# Editing an antibody Fv against a rhodanese-related sulfurtransferase

The target, a rhodanese-related sulfurtransferase from Flavobacteriales: MSTTITEFKHVKEYLEKEALVLDVRTEAEYNEGHVKDSLHIVLDELEYEIDQLKALQKPIITCCRSGARSQKAKDILEENGIDVINGGPWQHVESYI

The starting antibody Fv: VH: QVQLQESGPGLVKPSETLSLTCTVSGFIEIFDQFHWVRQAPGKGLEWLGVILVNGNAIYNTPFTSRLTISVDTSKNQFSLKLSSVTAADTAVYYCARVRALAVDHWGQGTLVTVSS VL: EIVLTQSPDFQSVTPKEKVTITCRASQSVKSVLHWYQQKPDQSPKLLIKHTSTLESGIPSRFSGSGSGTDFTLTINSLEAEDAATYYCQQSENLRLTFGQGTKLEIK

Predicted structure:
Amino acid sequence: MSTTITEFKHVKEYLEKEALVLDVRTEAEYNEGHVKDSLHIVLDELEYEIDQLKALQKPIITCCRSGARSQKAKDILEENGIDVINGGPWQHVESYI
Amino acid sequence: QVQLQESGPGLVKPSETLSLTCTVSGFIEIFDQFHWVRQAPGKGLEWLGVILVNGNAIYNTPFTSRLTISVDTSKNQFSLKLSSVTAADTAVYYCARVRALAVDHWGQGTLVTVSS
Amino acid sequence: EIVLTQSPDFQSVTPKEKVTITCRASQSVKSVLHWYQQKPDQSPKLLIKHTSTLESGIPSRFSGSGSGTDFTLTINSLEAEDAATYYCQQSENLRLTFGQGTKLEIK
């Protein structure tokens, strides 16, 4: 939890826009604890779900353990035209809910 | 574990509307895709269309004027209506779930015969 | 529109033989190509996803390979239960496309 107040901005704004929370951690990590009602797609499988995520027509907040995997997820989704932010650690995103 | 089950009349008269329901047992995620695929006797698999949980549907081009797919999330069901049927619409109809671009679950299939 | 063309349409084979079925896409599908087995009067069953990943519960005698436009399903040491029709499939923009199928009969 070394997050400074300047990292992983805009989570509250995106939640107010009804963004979906997307957790890209492993299944084991997700089962140990996660944001309630978040979507779960392991990062390595994310590229195969892009079409259906686009079709939901919702902004996305990515999250993971530290922010590294969720940054990669953000980059993938943004490249595909999805309105997305990196929410960082899932506990950081949870703190706004 | 997700399971899919098709239901509906097995016999439909020409020019009428074929109507089928797929009941999903198990948990439905907002990003799940539900497809209809049919197979005429002795023929290959033919994709008809898809619906997302949010109600967005996409139809295979030959069927856009006759096909409606809908979803009722309160009942965990999605449905197919195919209007103005002919003998060429006789087939086994499958409902199917797609994840990661592959069909990972198929229903058992239901034969619909179009006959006078 | 992506068209998937399988070869052969039909093959009669002796048990324990190695069989190769091909699927050619009219344009690149990268590695997004899946294989299904359908036995008479049954629903299709997913065998291999994303070119080469074996689905849980599928015997190791099945394997897949390829990329881009050319893909292969290989069945080593065929068994009588492998008598079925095999389909390749890809997905693009939420649309599915299936190959025409390859029917295997085993003597």

The site is a helical stretch of the target running from Tyr48 to Leu56, together with Leu39 in a nearby loop. It mixes hydrophobic side chains with the polar Glu49, Asp51 and Gln52. Binder residues are marked HC (heavy chain) or LC (light chain) and numbered sequentially along each chain, not by an antibody convention.

At the start, HC Ala100, HC Leu101 and LC His50 gather around target Tyr48. CDR-H1 lies against target Leu39, Gln52 and Leu56, CDR-H2 meets target Ala55, and CDR-L3 reaches target Asp51 and Gln52. All structures and binding effects described here are computed predictions, not laboratory measurements.

## HC F31N

HC F31N, in CDR-H1, is predicted to improve binding and is carried forward. The phenylalanine rests against target Leu39. Asparagine keeps that contact and adds a hydrogen bond to target Glu49, while HC Asn54 gains contact with target Leu56. An amide, able to donate to a carboxylate, probably suits this partly polar spot better than an aromatic ring.

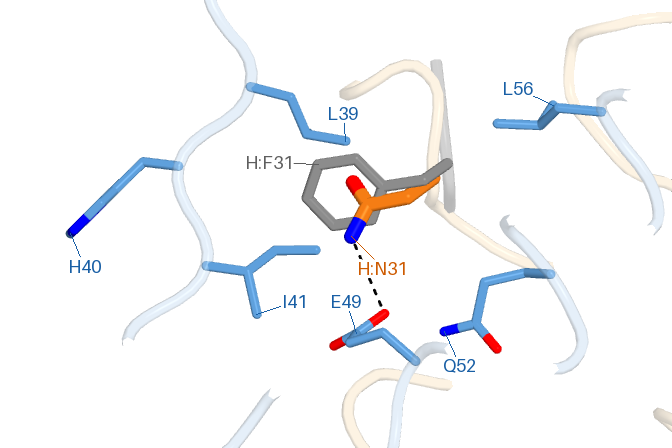
HC F31N near target Leu39, Glu49 and Leu56, with the old side chain gray, the new one orange and target residues blue. Throughout, dashed lines are the polar contacts of just the one model drawn; some don't hold up in repeat predictions, and the text doesn't count them.

## HC N54A

In CDR-H2, HC N54A is computed to be unfavorable, so asparagine stays. Alanine cannot make the amide's hydrogen bond to the backbone of target Ala55, and it only grazes target Leu56. HC Leu52 also loses target Ala55, and LC Val32 loses target Tyr48, suggesting that the asparagine helps seat the wider interface.

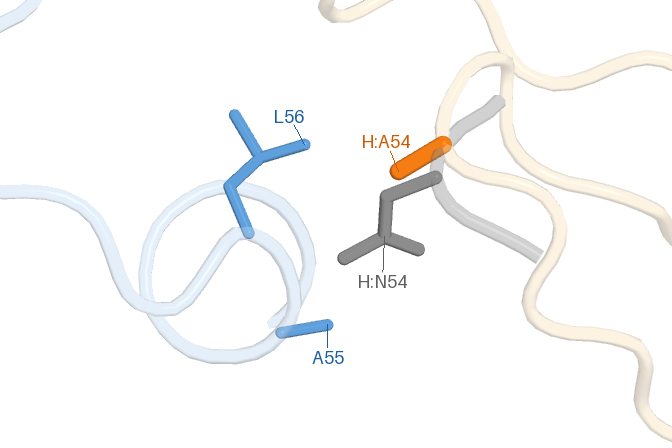
HC N54A beside target Ala55 and Leu56.

## LC E92Y

LC E92Y, in CDR-L3, is predicted to be severely damaging and is dropped. The glutamate only brushes target Asp51, yet with tyrosine the binder cannot be placed reliably. The ring may be too bulky here, though so slight a contact does not explain the loss.

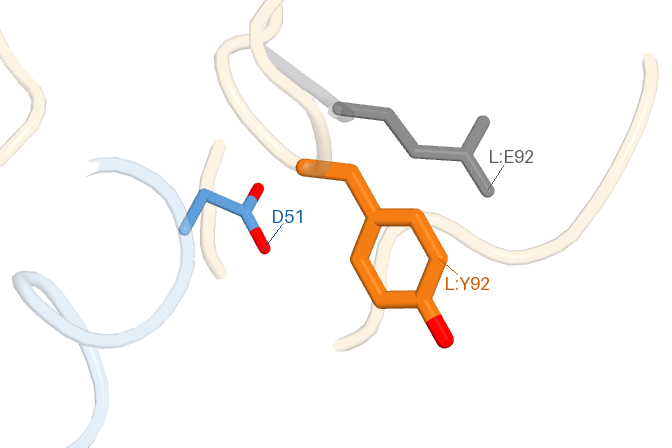
LC E92Y near target Asp51, with the variant overlaid on the earlier pose.

## HC L101V

The CDR-H3 edit HC L101V is predicted to impair binding greatly, and leucine is retained. Leucine lies against target Tyr48, whereas the valine variant has no dependable binding mode. Valine is also hydrophobic, but it is shorter and branches nearer the backbone, so reach and shape probably matter.

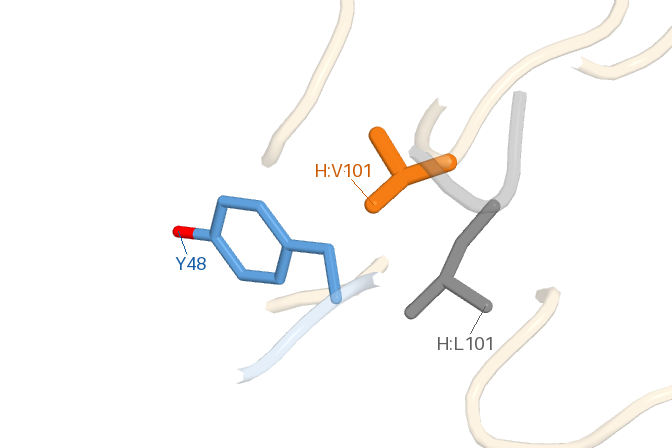
HC L101V beside target Tyr48, with the variant overlaid on the earlier pose.

## LC H50W

LC H50W, in CDR-L2, is computed to be highly unfavorable and is set aside. Histidine sits against target Tyr48, but no convincing complex emerges with tryptophan. The larger ring system may not fit among the residues around the tyrosine.

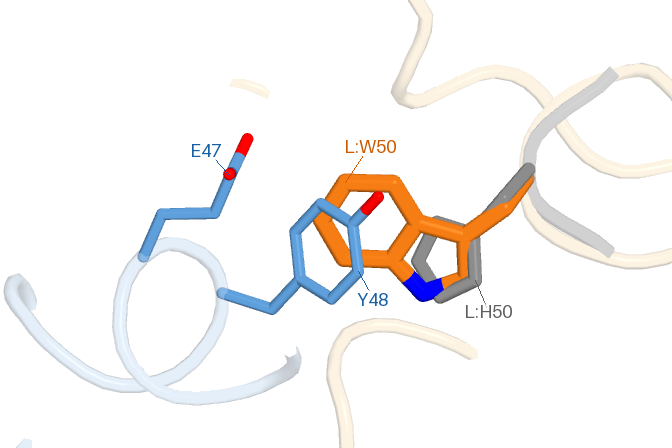
LC H50W near target Glu47 and Tyr48, with the variant overlaid on the earlier pose.

## LC H50N

LC H50N is predicted to be very harmful, so histidine stays. The binder's placement again becomes uncertain. Asparagine can mimic some of histidine's hydrogen bonding but offers target Tyr48 no ring, which suggests that polarity alone is insufficient.

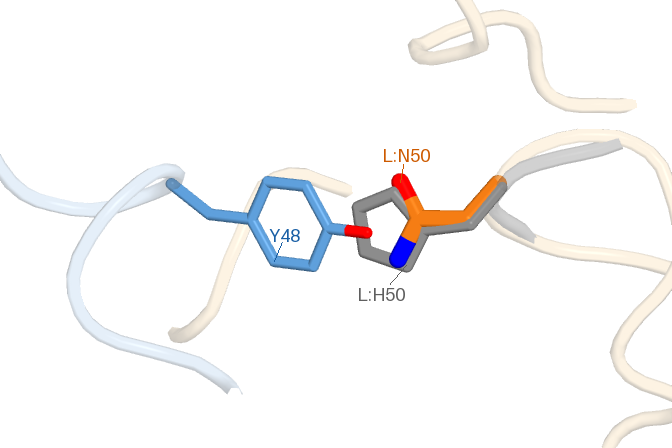
LC H50N beside target Tyr48, with the variant overlaid on the earlier pose.

## HC L52R

HC L52R, in CDR-H2, is predicted to impair binding and is not kept. Leucine contacts target Ala55, while arginine only skims target Gln52 and the binder shifts. HC Ala100 gains contact with target Glu45, and LC Lys49 forms a salt bridge to it. However, HC Ile30 leaves target Leu56, and HC Asn31 and HC Asn54 lose their hydrogen bonds to target Glu49 and the Ala55 backbone, respectively. These losses apparently outweigh the gains.

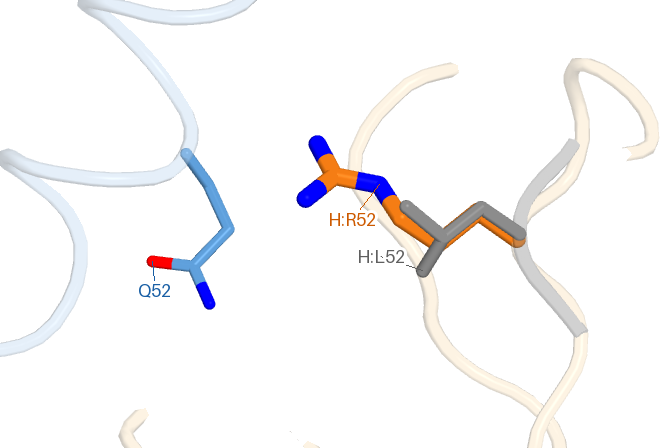
HC L52R near target Gln52, with the earlier binder overlaid on the new pose.

## HC I30L

In CDR-H1, HC I30L is predicted to be tolerated but brings no clear gain, so the best design so far keeps isoleucine. Leucine trades contact with target Leu39 and Leu56 for target Leu20, on a strand, and its backbone hydrogen-bonds to target Gln52. This cluster of leucines seems to accept either aliphatic shape.

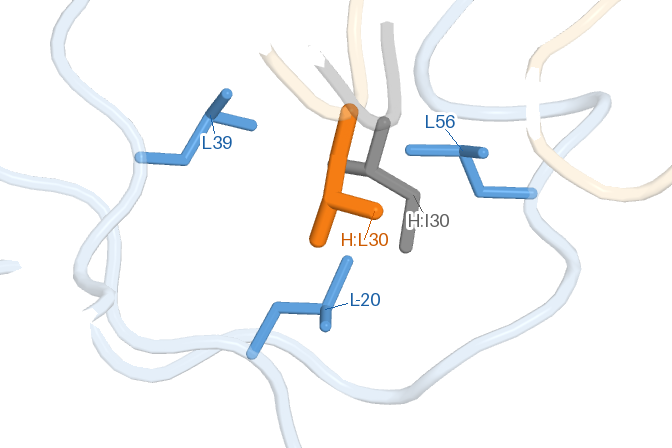
HC I30L among target Leu20, Leu39 and Leu56.

## LC H50V

LC H50V is predicted to be strongly damaging and is discarded. With valine in place of the histidine against target Tyr48, no trustworthy arrangement is found. A short, branched hydrophobe appears to be a poor substitute for the flat ring.

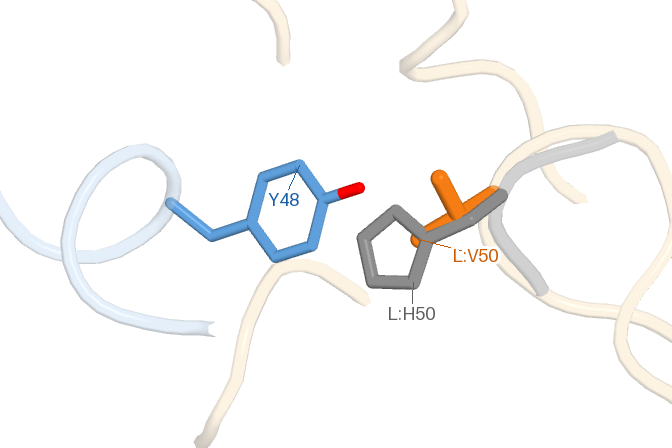
LC H50V beside target Tyr48, with the variant overlaid on the earlier pose.

## HC I30S

HC I30S is computed to be unfavorable, and isoleucine remains. Serine gives up target Leu56 and scarcely reaches target Leu39. The backbone of HC Asn31 gains a hydrogen bond to target Gln52, but HC Gln33 loses its own to that residue, HC Asn54 loses its bond to target Ala55, and LC Val32 leaves target Tyr48. Since leucine is tolerated, the position probably needs hydrophobic bulk.

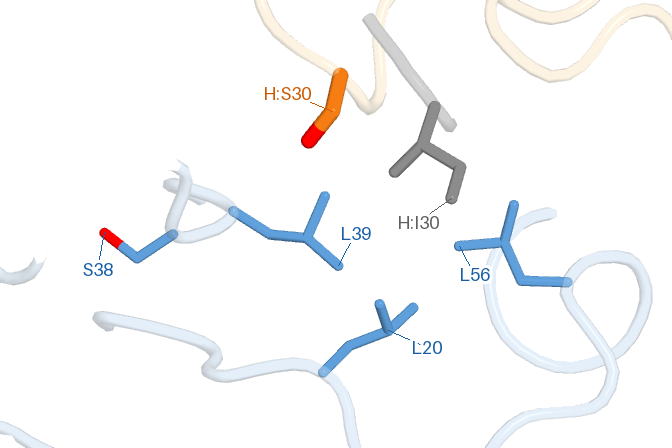
HC I30S near target Leu20, Leu39 and Leu56.

## HC N31S

HC N31S is predicted to be harmful, so asparagine is kept. Serine still contacts target Leu39 but lacks the hydrogen bond to target Glu49, presumably because it is too short. Phenylalanine lacks it too, which points to this bond as the source of asparagine's advantage.

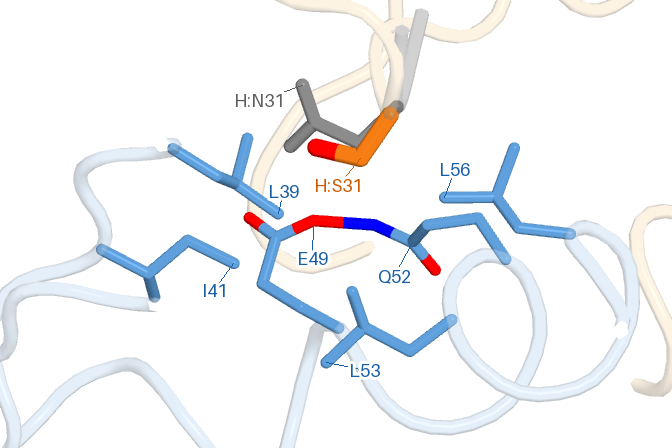
HC N31S near target Leu39, Glu49 and Gln52.

## HC R99L

In CDR-H3, HC R99L is predicted to impair binding severely and is rejected. Arginine makes only marginal contact with target Glu49, yet the leucine variant cannot be positioned with confidence. The positive charge may complement this acidic stretch, or the side chain may support the loop, but the contacts do not settle the matter.

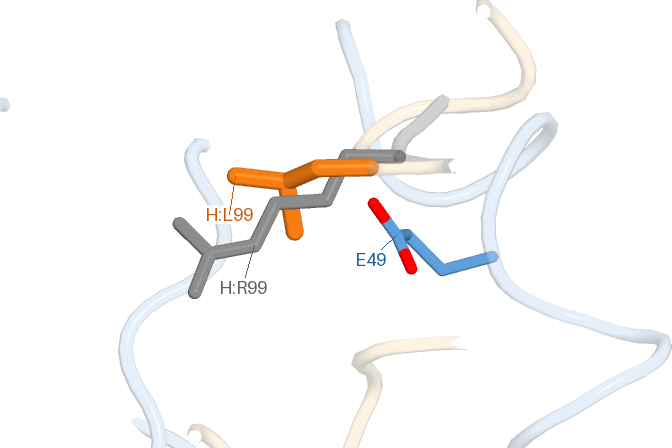
HC R99L near target Glu49, with the variant overlaid on the earlier pose.

## LC E92D

LC E92D is computed to be favorable and joins the best design so far. Glutamate hardly meets target Asp51, while aspartate puts its negative charge close to it. Like charges should repel, so the contacts do not explain the gain. Together with the tyrosine variant, the result may reflect a preference for a short side chain.

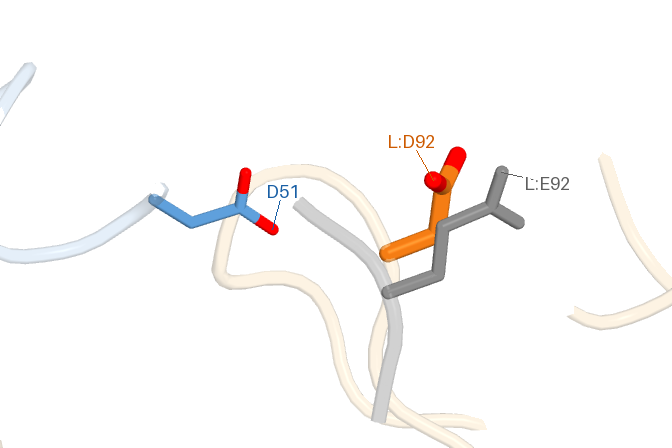
LC E92D beside target Asp51.

## LC V32P

The CDR-L1 edit LC V32P is predicted to be advantageous and is adopted. Valine and proline both lie against target Tyr48, so no new partner accounts for the gain. Proline restricts the backbone and may hold the loop in a suitable shape.

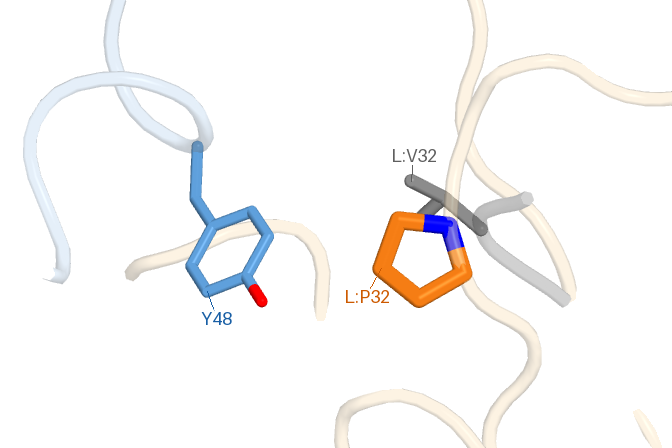
LC V32P beside target Tyr48.

## HC D32E

HC D32E, in CDR-H1, is predicted to be damaging, and aspartate stays. Aspartate lightly touches target Gln52, whereas glutamate finds no consistent partner, and HC Ile30 loses target Leu39. The charge is unchanged, so the extra length probably disturbs the loop's fit.

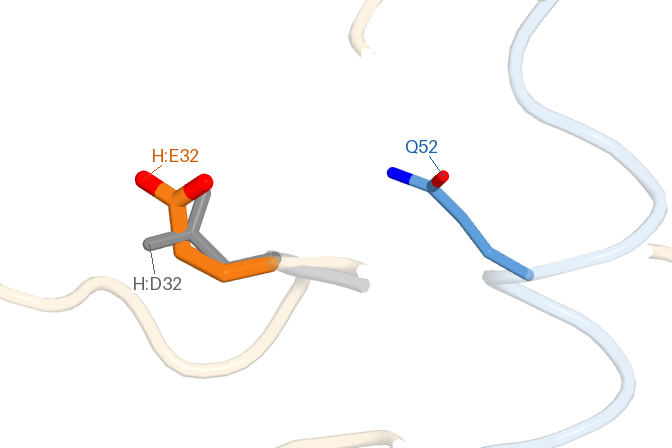
HC D32E near target Gln52.

## HC E29Q

HC E29Q, in CDR-H1, is predicted to be helpful and is carried forward. Glutamate only grazes target Leu39. Glutamine settles against target Leu39 and His40 and hydrogen-bonds to the His40 backbone. Its neutral amide can donate a hydrogen bond where a carboxylate cannot, which may explain the closer fit.

Elsewhere, HC Phe27 meets target Asp37, HC Ala100 meets target Glu45, and the framework residue LC Lys49 forms a salt bridge with that glutamate. In exchange, HC Ile30 and HC Asn31 release target Leu39, and HC Gln33 loses its hydrogen bond to target Gln52.

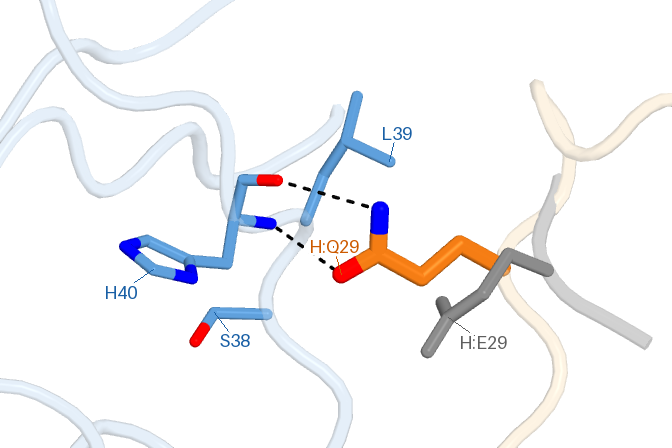
HC E29Q beside target Ser38, Leu39 and His40.

## LC H50L

LC H50L is computed to be unfavorable and is not adopted. In the best design so far, histidine contacts both target Glu45 and Tyr48. Leucine keeps only the tyrosine, and HC Ala100 loses its contact with that residue. The penalty is milder than for the earlier replacements here, but the surrounding design has changed, so leucine itself may not be the reason.

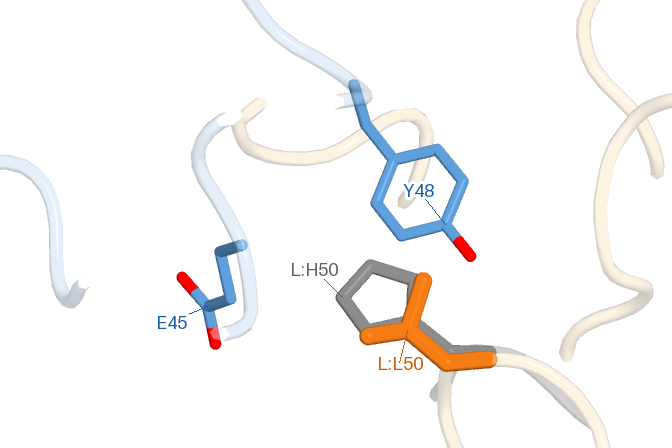
LC H50L near target Glu45 and Tyr48.

## LC L94Y

In CDR-L3, LC L94Y is predicted to be harmless but no clear improvement, so leucine stays. By this stage leucine only skims target Gln52. Tyrosine makes fuller contact with it, which apparently adds little.

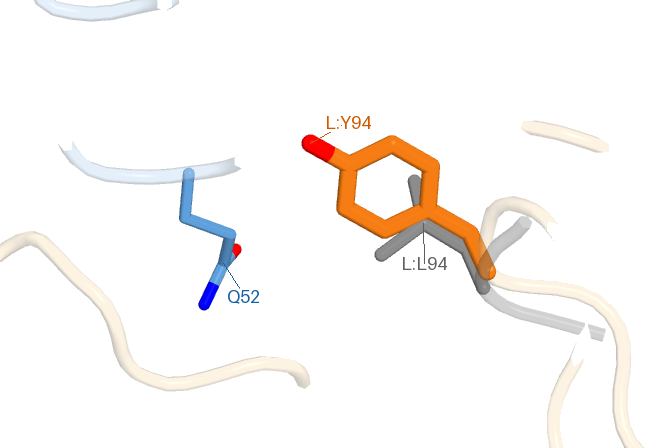
LC L94Y beside target Gln52.

## HC E29Q and F31N with LC V32P and E92D

The best design overall: VH: QVQLQESGPGLVKPSETLSLTCTVSGFIQINDQFHWVRQAPGKGLEWLGVILVNGNAIYNTPFTSRLTISVDTSKNQFSLKLSSVTAADTAVYYCARVRALAVDHWGQGTLVTVSS VL: EIVLTQSPDFQSVTPKEKVTITCRASQSVKSPLHWYQQKPDQSPKLLIKHTSTLESGIPSRFSGSGSGTDFTLTINSLEAEDAATYYCQQSDNLRLTFGQGTKLEIK

Together, these four edits are predicted to improve binding greatly over the start, and the interface is modelled with confidence.

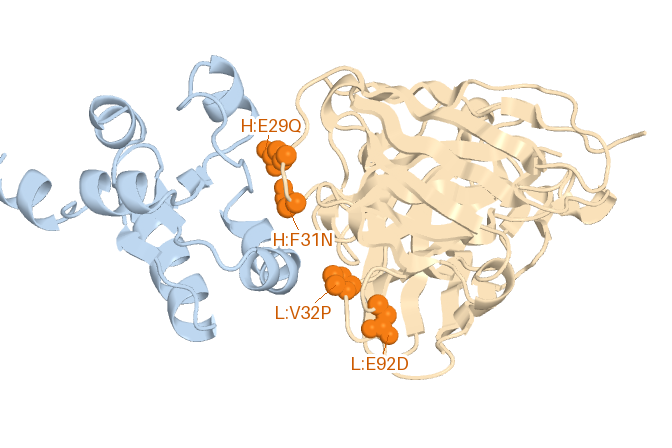
The whole final complex, with the target pale blue, the binder pale orange and the side chains changed from the start as orange spheres.

## What the predictions favor at this site

The predictions favor a close fit around target Tyr48, supplied by HC Ala100, HC Leu101, LC Pro32 and LC His50. Histidine, compact, flat and polar, outperforms every replacement tried at LC 50, and HC 101 appears to need leucine's reach. Nearby, LC Lys49 pairs with target Glu45.

CDR-H1 carries the other main part of the interface. It does best with an amide at HC 29 for the backbone of target His40, a large aliphatic residue at HC 30 for the target's leucine cluster, and asparagine at HC 31 for target Glu49.

HC Arg99, HC Asp32 and LC Asp92 are favored despite showing little attractive contact. HC Leu52 and HC Asn54 are also preferred to the replacements tried, although their contacts with target Ala55 are absent from the final interface. The changes to avoid are replacing LC His50, trimming HC 30, 54 or 101, putting serine at HC 31, lengthening HC 32, placing a bulky ring at LC 92, and exchanging leucine and arginine at HC 52 or HC 99.